Biochemist: Which surface of the target does the binder cover? The target is a helix-turn-helix transcriptional regulator from Bacillales, possibly just one domain of it: MDFTSTVKNILSQNGMKNAELARQAGYSSQHIHDLLSGDRRWNEDSMNKVCDVLGIKVNYQTTESNVEVINQVDCSH

The starting binder is a nanobody, numbered sequentially along its chain: QVQLVESGGGLVQVGGSLRLSCVVSGSIAFVGIPGWYRQAPGKRREMVADINVLGRTNYAGSVKGRFTISRDNAKKTSYLQMNNVKPEDTGVYYCRLRQGRDYWGQGTQVTVSS

Backbone model:
Amino acid sequence: MDFTSTVKNILSQNGMKNAELARQAGYSSQHIHDLLSGDRRWNEDSMNKVCDVLGIKVNYQTTESNVEVINQVDCSH
Amino acid sequence: QVQLVESGGGLVQVGGSLRLSCVVSGSIAFVGIPGWYRQAPGKRREMVADINVLGRTNYAGSVKGRFTISRDNAKKTSYLQMNNVKPEDTGVYYCRLRQGRDYWGQGTQVTVSS
């Protein structure tokens, strides 16, 4: 599951609205809306701030032909 | 305002079991990382266990295999099941929620008697 879909599922399953995520991550509601709709690309700052709020981590496993993203515990600090 | 309230502490005999609960109240969605820390007299507060919103857990080595953390998102509650307790598990247990910032409970005493 990609990062955007993971975020959407967490919000939906836990009753967290985009506005609450935006406030806690330090973004506008429109900025979060655009990230989640695909109208805006994620960058290191937006991924880190959203991960910090949700308590998740994005990890890569890199091979010559593949990159795998693994959700993990704790984006703390 | 957000409050964390621990319950379930008390006296337990060596080898026994105890279950701690932490309820999160206030206008906050329960995502982030709830966890449990403990402090024995004269020692620093140490991590015991935490669990993220996806269910991934971490444990201190000293409690691995004996303690289990879980969460009930509908009740905004985390649990620490303490099995096969030892005298060194004695201390004040604090629940924590890391969600944008740190939230801490007031602590609940666990005393393991021989």

Structural biologist: It covers a largely hydrophobic patch formed by target I10, M16, L54 and I56, bordered by N14, E20, Q24 and the backbone of G55. CDR1 and CDR2 make most of the contacts. All structures and binding outcomes here are computed by a model, not measured.

Biochemist: Each step mutates the template, meaning the best design so far. Is G32Y in CDR1 predicted to be harmful or helpful to the complex?

Structural biologist: Very harmful. Binder G32 only grazes target V53, L54 and G55, and with tyrosine no reliable pose emerges. There is probably no room for a ring.

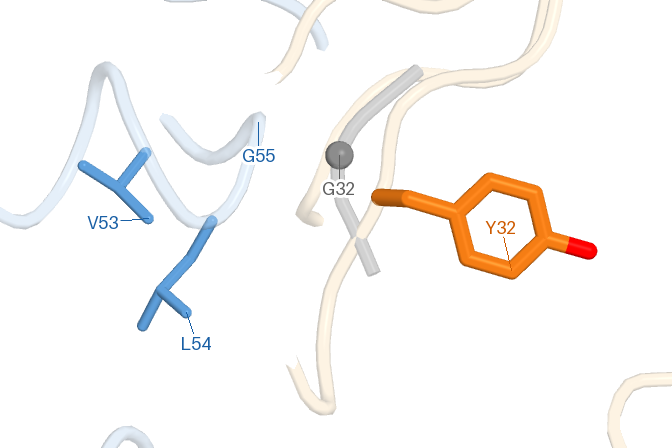
G32Y overlaid on the template's pose near target V53, L54 and G55, with the old side chain gray, the new one orange and target residues blue. Only one of the repeated predictions is pictured each time, with dashes for its possible hydrogen bonds; the description keeps to bonds found in a majority of the models.

Biochemist: How would you describe the expected impact of I28L, also in CDR1?

Structural biologist: Negative, most likely. Isoleucine brushes target E20 and Q24, while leucine rests against Q24. Binder V31 also gains target V53, and binder R98 forms a salt bridge with target D52. These gains don't explain the decline.

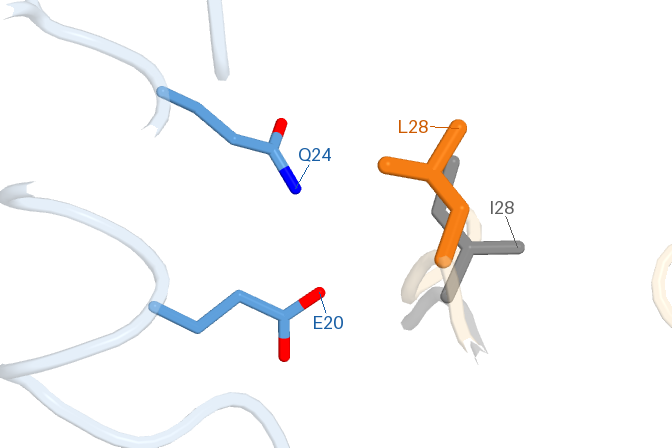
I28L beside target E20 and Q24.

Biochemist: Can you tell me whether V31A improves or worsens predicted binding?

Structural biologist: Worsens it greatly. Binder V31 nestles among target N14, M16 and L54, and the alanine variant has no dependable placement. Removing valine's methyl groups presumably leaves that hollow underfilled.

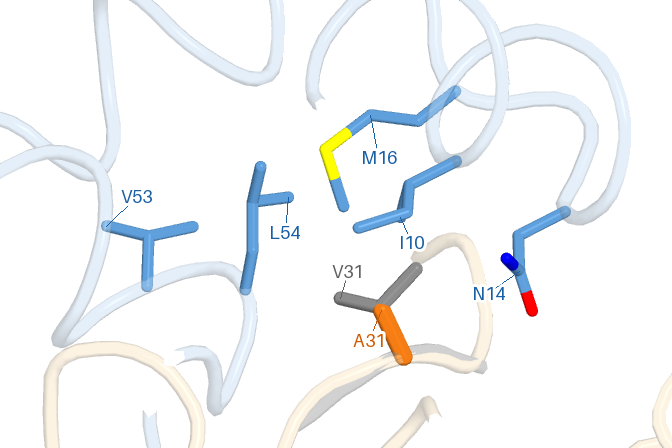
V31A with target I10, N14, M16, V53 and L54.

Biochemist: Is G32D harmful or helpful in the model?

Structural biologist: Very harmful. Glycine's light contact with target V53, L54 and G55 gives way to an uncertain pose. Aspartate fails as tyrosine does, suggesting that even a modest side chain is unwelcome.

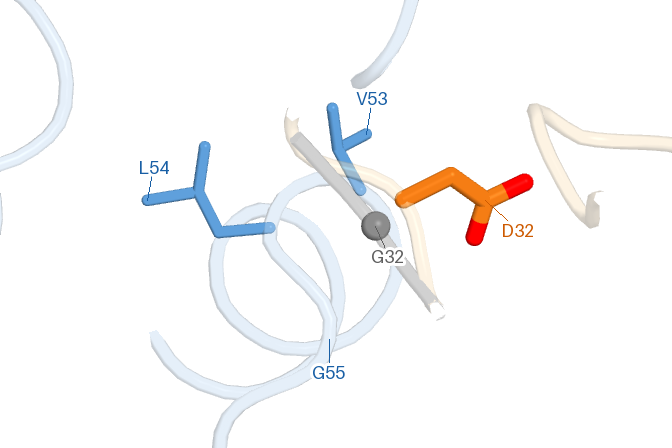
G32D overlaid on the template's pose near target V53, L54 and G55.

Biochemist: What impact do you expect from V53Y in CDR2?

Structural biologist: Strongly negative, most likely. The binder's valine leans on target I10, but with tyrosine the model cannot settle on a complex. The ring may be too bulky for this spot.

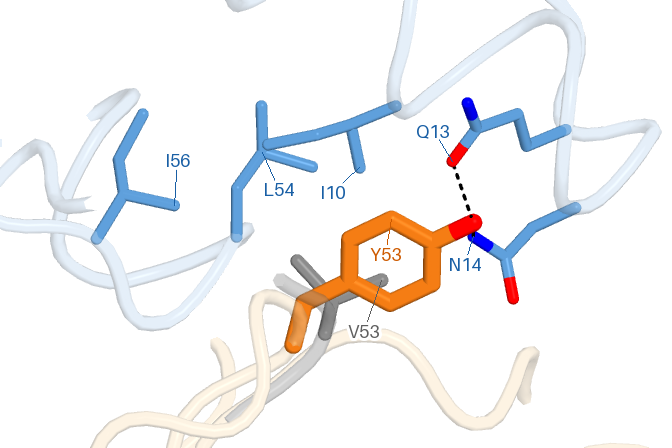
V53Y with target I10, Q13, N14, L54 and I56.

Biochemist: Does R98I in CDR3 improve or worsen predicted binding?

Structural biologist: Worsens it sharply. Binder R98 has no consistent target contact in the template, yet isoleucine leaves the pose unresolved, so the contacts don't account for it. The salt bridge to target D52 in the I28L variant hints that the charge could matter.

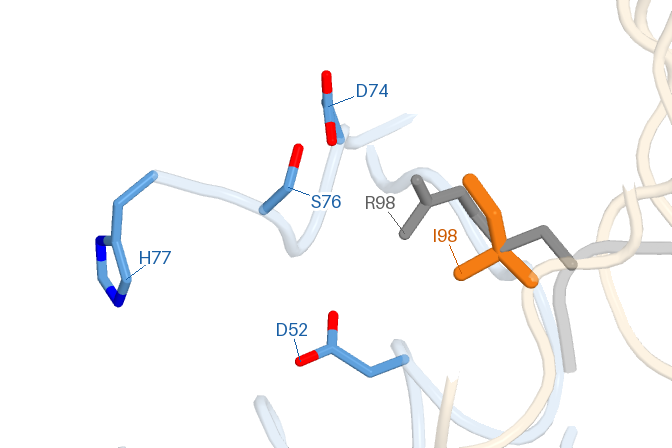
R98I with target D52, D74, S76 and H77.

Biochemist: Is V53I expected to harm or help the complex?

Structural biologist: Help it, and this becomes the template. Like valine, isoleucine sits against target I10. Binder V31 now reaches I10 too, while binder L54 lets go of it. One extra carbon plausibly fills this hydrophobic spot better without tyrosine's bulk.

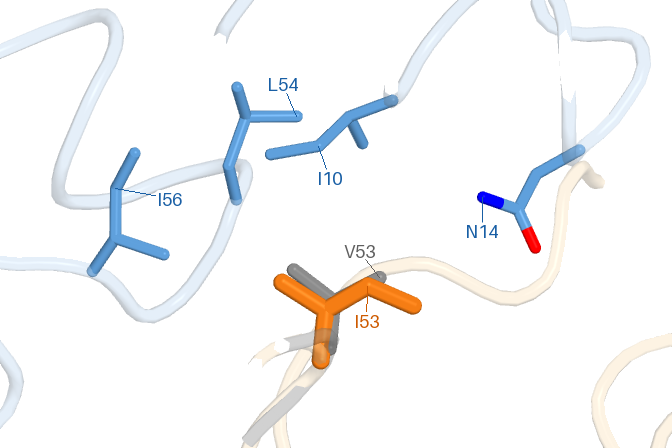
V53I with target I10, N14, L54 and I56.

Biochemist: How would you describe the predicted impact of A29S in CDR1 together with R56Y in CDR2?

Structural biologist: Positive, most likely, and both are carried forward. Serine keeps alanine's contact with target M16 and its backbone hydrogen bond to target E20, and adds a bond to E20, whose carboxylate suits a hydroxyl. Binder R56 has no persistent partner in the template, whereas tyrosine lies against target C75. Since the mutations arrive together, neither can take the credit alone.

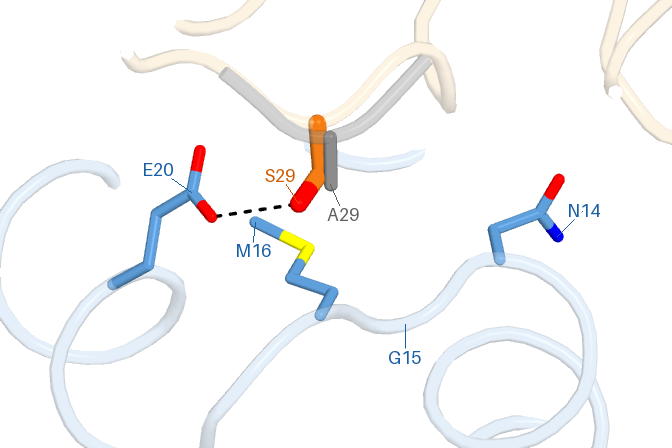
A29S with target N14, G15, M16 and E20.

Biochemist: Does D50A in CDR2 improve or worsen modelled binding?

Structural biologist: Neither; it looks neutral, so aspartate stays. It has no regular contact here, and alanine just skims target V73. Binder Y37, M47 and N58 pick up target H77, C75 and V73 respectively, but these contacts with the target's tail bring no evident benefit.

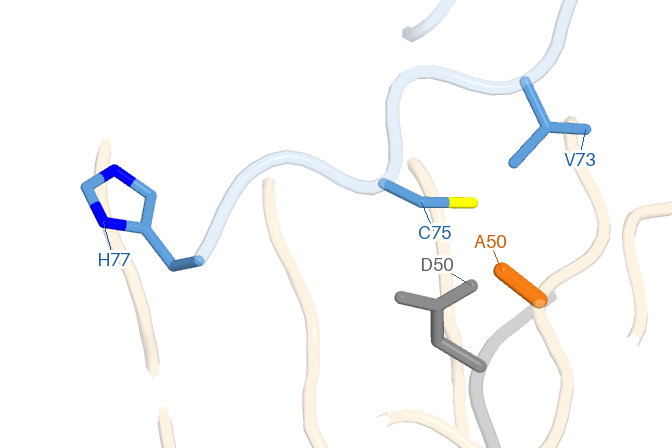
D50A with target V73, C75 and H77.

Biochemist: Is I33V in CDR1 predicted to be harmful or helpful?

Structural biologist: Neither; roughly neutral, and the template keeps isoleucine. Valine preserves the packing against target G55 and loses target H77, so that tail contact seems dispensable.

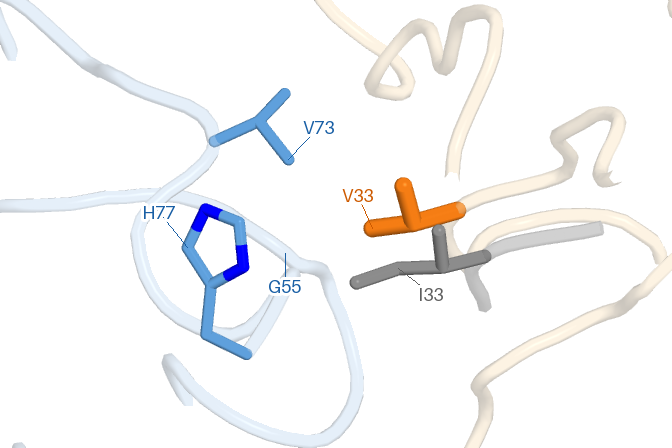
I33V with target G55, V73 and H77.

Biochemist: What is the expected impact of I28T?

Structural biologist: Negative, most likely. Threonine trades isoleucine's glancing contacts with target E20 and Q24 for a hydrogen bond to E20. Both leucine and threonine make firmer contacts and fare worse, so isoleucine may matter by shaping the loop.

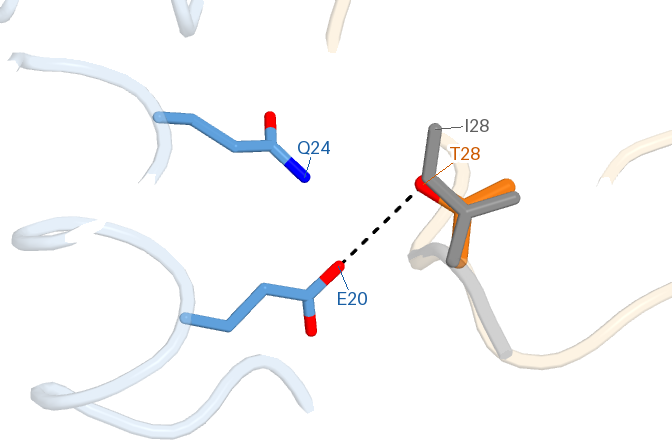
I28T beside target E20 and Q24.

Biochemist: Can you tell me whether N52G in CDR2 improves or worsens predicted binding?

Structural biologist: Improves it, giving a new template. Asparagine hydrogen-bonds to the backbone of target G55 and C75, while glycine only brushes target G55 and K57. However, binder G32 now makes backbone-to-backbone hydrogen bonds with target V53 and L54, and binder I33 meets target K57. Binder V31 loses target I10, and binder L54 loses target I56. Removing the side chain probably lets CDR1 settle closer to the target's main chain.

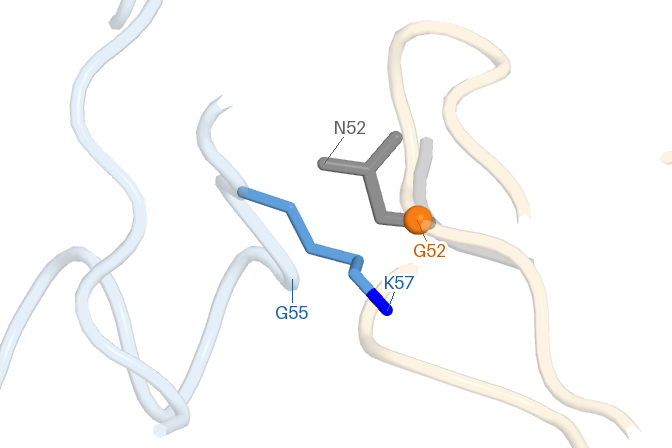
N52G near target G55 and K57, with the old binder overlaid on the new pose.

Biochemist: Is T57P in CDR2 harmful or helpful to the modelled complex?

Structural biologist: Very harmful. Threonine has no stable target contact and proline scarcely reaches target K57, which explains little. Proline restricts the backbone and lacks an amide hydrogen, so it may distort the end of CDR2.

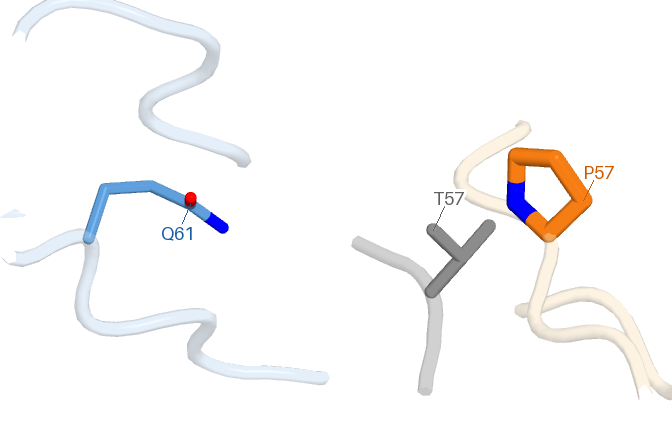
T57P with target Q61.

Biochemist: How would you describe the predicted impact of G32Y on the current template?

Structural biologist: Strongly negative, most likely. Binder G32 now bonds to the backbone of target V53 and L54, and tyrosine again yields no trustworthy pose. Such a close approach seems to leave no space for it.

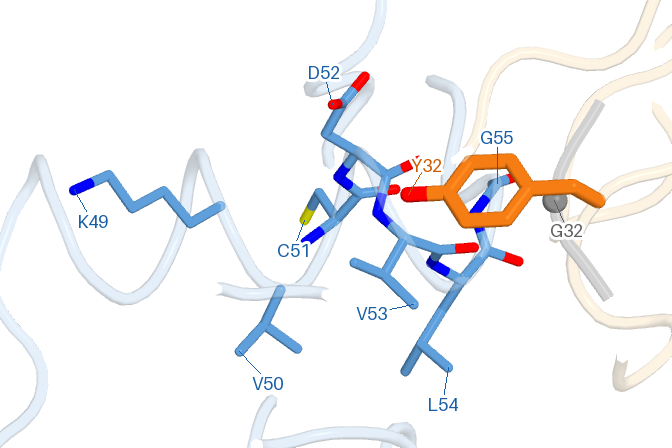
G32Y overlaid on the template's pose near target D52, V53, L54 and G55.

Biochemist: Does G32F improve or worsen predicted binding?

Structural biologist: Worsens it greatly. In place of those backbone bonds to target V53 and L54, there is no convincing complex. Tyrosine's hydroxyl is therefore unlikely to be the problem. Every replacement tried fits a need for glycine's small size or backbone freedom.

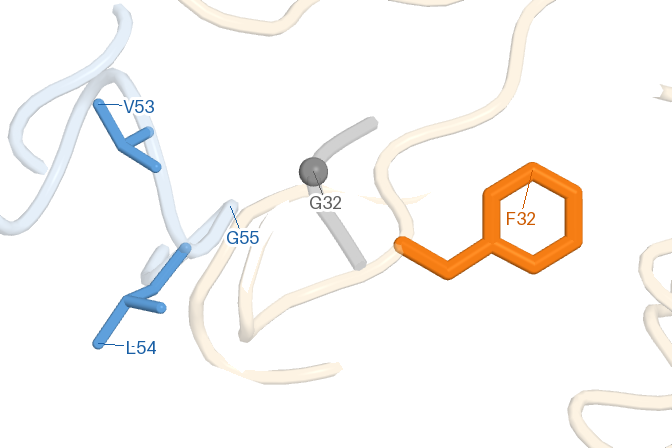
G32F overlaid on the template's pose near target V53, L54 and G55.

Biochemist: Is G100S in CDR3 expected to be harmful or helpful?

Structural biologist: Harmful. Binder G100 makes a main-chain hydrogen bond with target D52, whereas serine rests on target Q24. The salt bridge from binder R98 to D52 also disappears, as does binder Q99's packing against target V53. The added side chain probably shifts the loop.

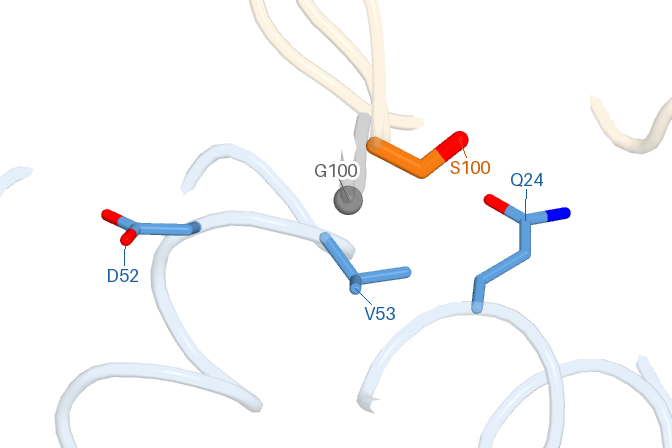
G100S with target Q24, D52 and V53.

Biochemist: Which design is best overall?

Structural biologist: The one carrying A29S, N52G, V53I and R56Y, which is predicted to bind far better than the start, with a confidently modelled interface: QVQLVESGGGLVQVGGSLRLSCVVSGSISFVGIPGWYRQAPGKRREMVADIGILGYTNYAGSVKGRFTISRDNAKKTSYLQMNNVKPEDTGVYYCRLRQGRDYWGQGTQVTVSS

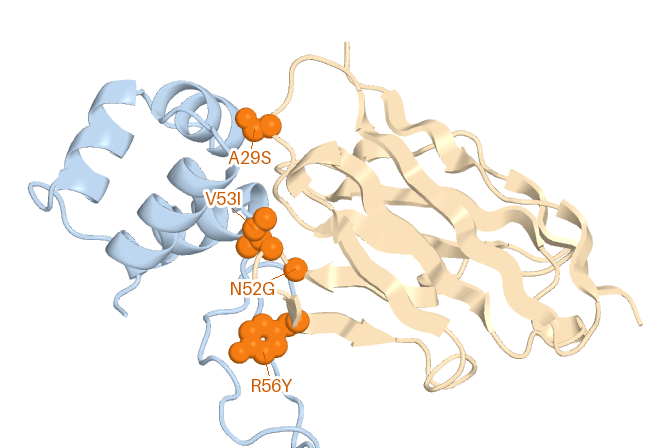
The whole final complex, with the target pale blue, the binder pale orange and side chains that differ from the start as orange spheres.

Biochemist: So what does this target want from a binder?

Structural biologist: The predictions favor aliphatic side chains fitted to its hydrophobic patch. Binder V31 fills the space by target N14, M16 and L54. Binder I53 covers target I10 and L54 through I56, and bonds to the backbone of G55. At binder position 33, isoleucine or valine serves against target G55.

They also favor glycine at binder positions 32, 52 and 100, apparently letting the loops meet the backbone of target D52, V53 and L54.

Around the rim, polar partners match the target: binder S29 with target E20, binder Q99 with target Q24, and binder R98 with target D52. In the final model, binder D50 and N58 engage target K57, while binder Y56 lies along target K57, V69 and I70, though the individual worth of these contacts is untested.

In the binder, the predictions argue against a side chain at 32, serine at 100, alanine at 31, tyrosine at 53, proline at 57, isoleucine at 98, and leucine or threonine at 28. Extra contacts alone, including those with the target's tail, do not reliably improve predicted binding.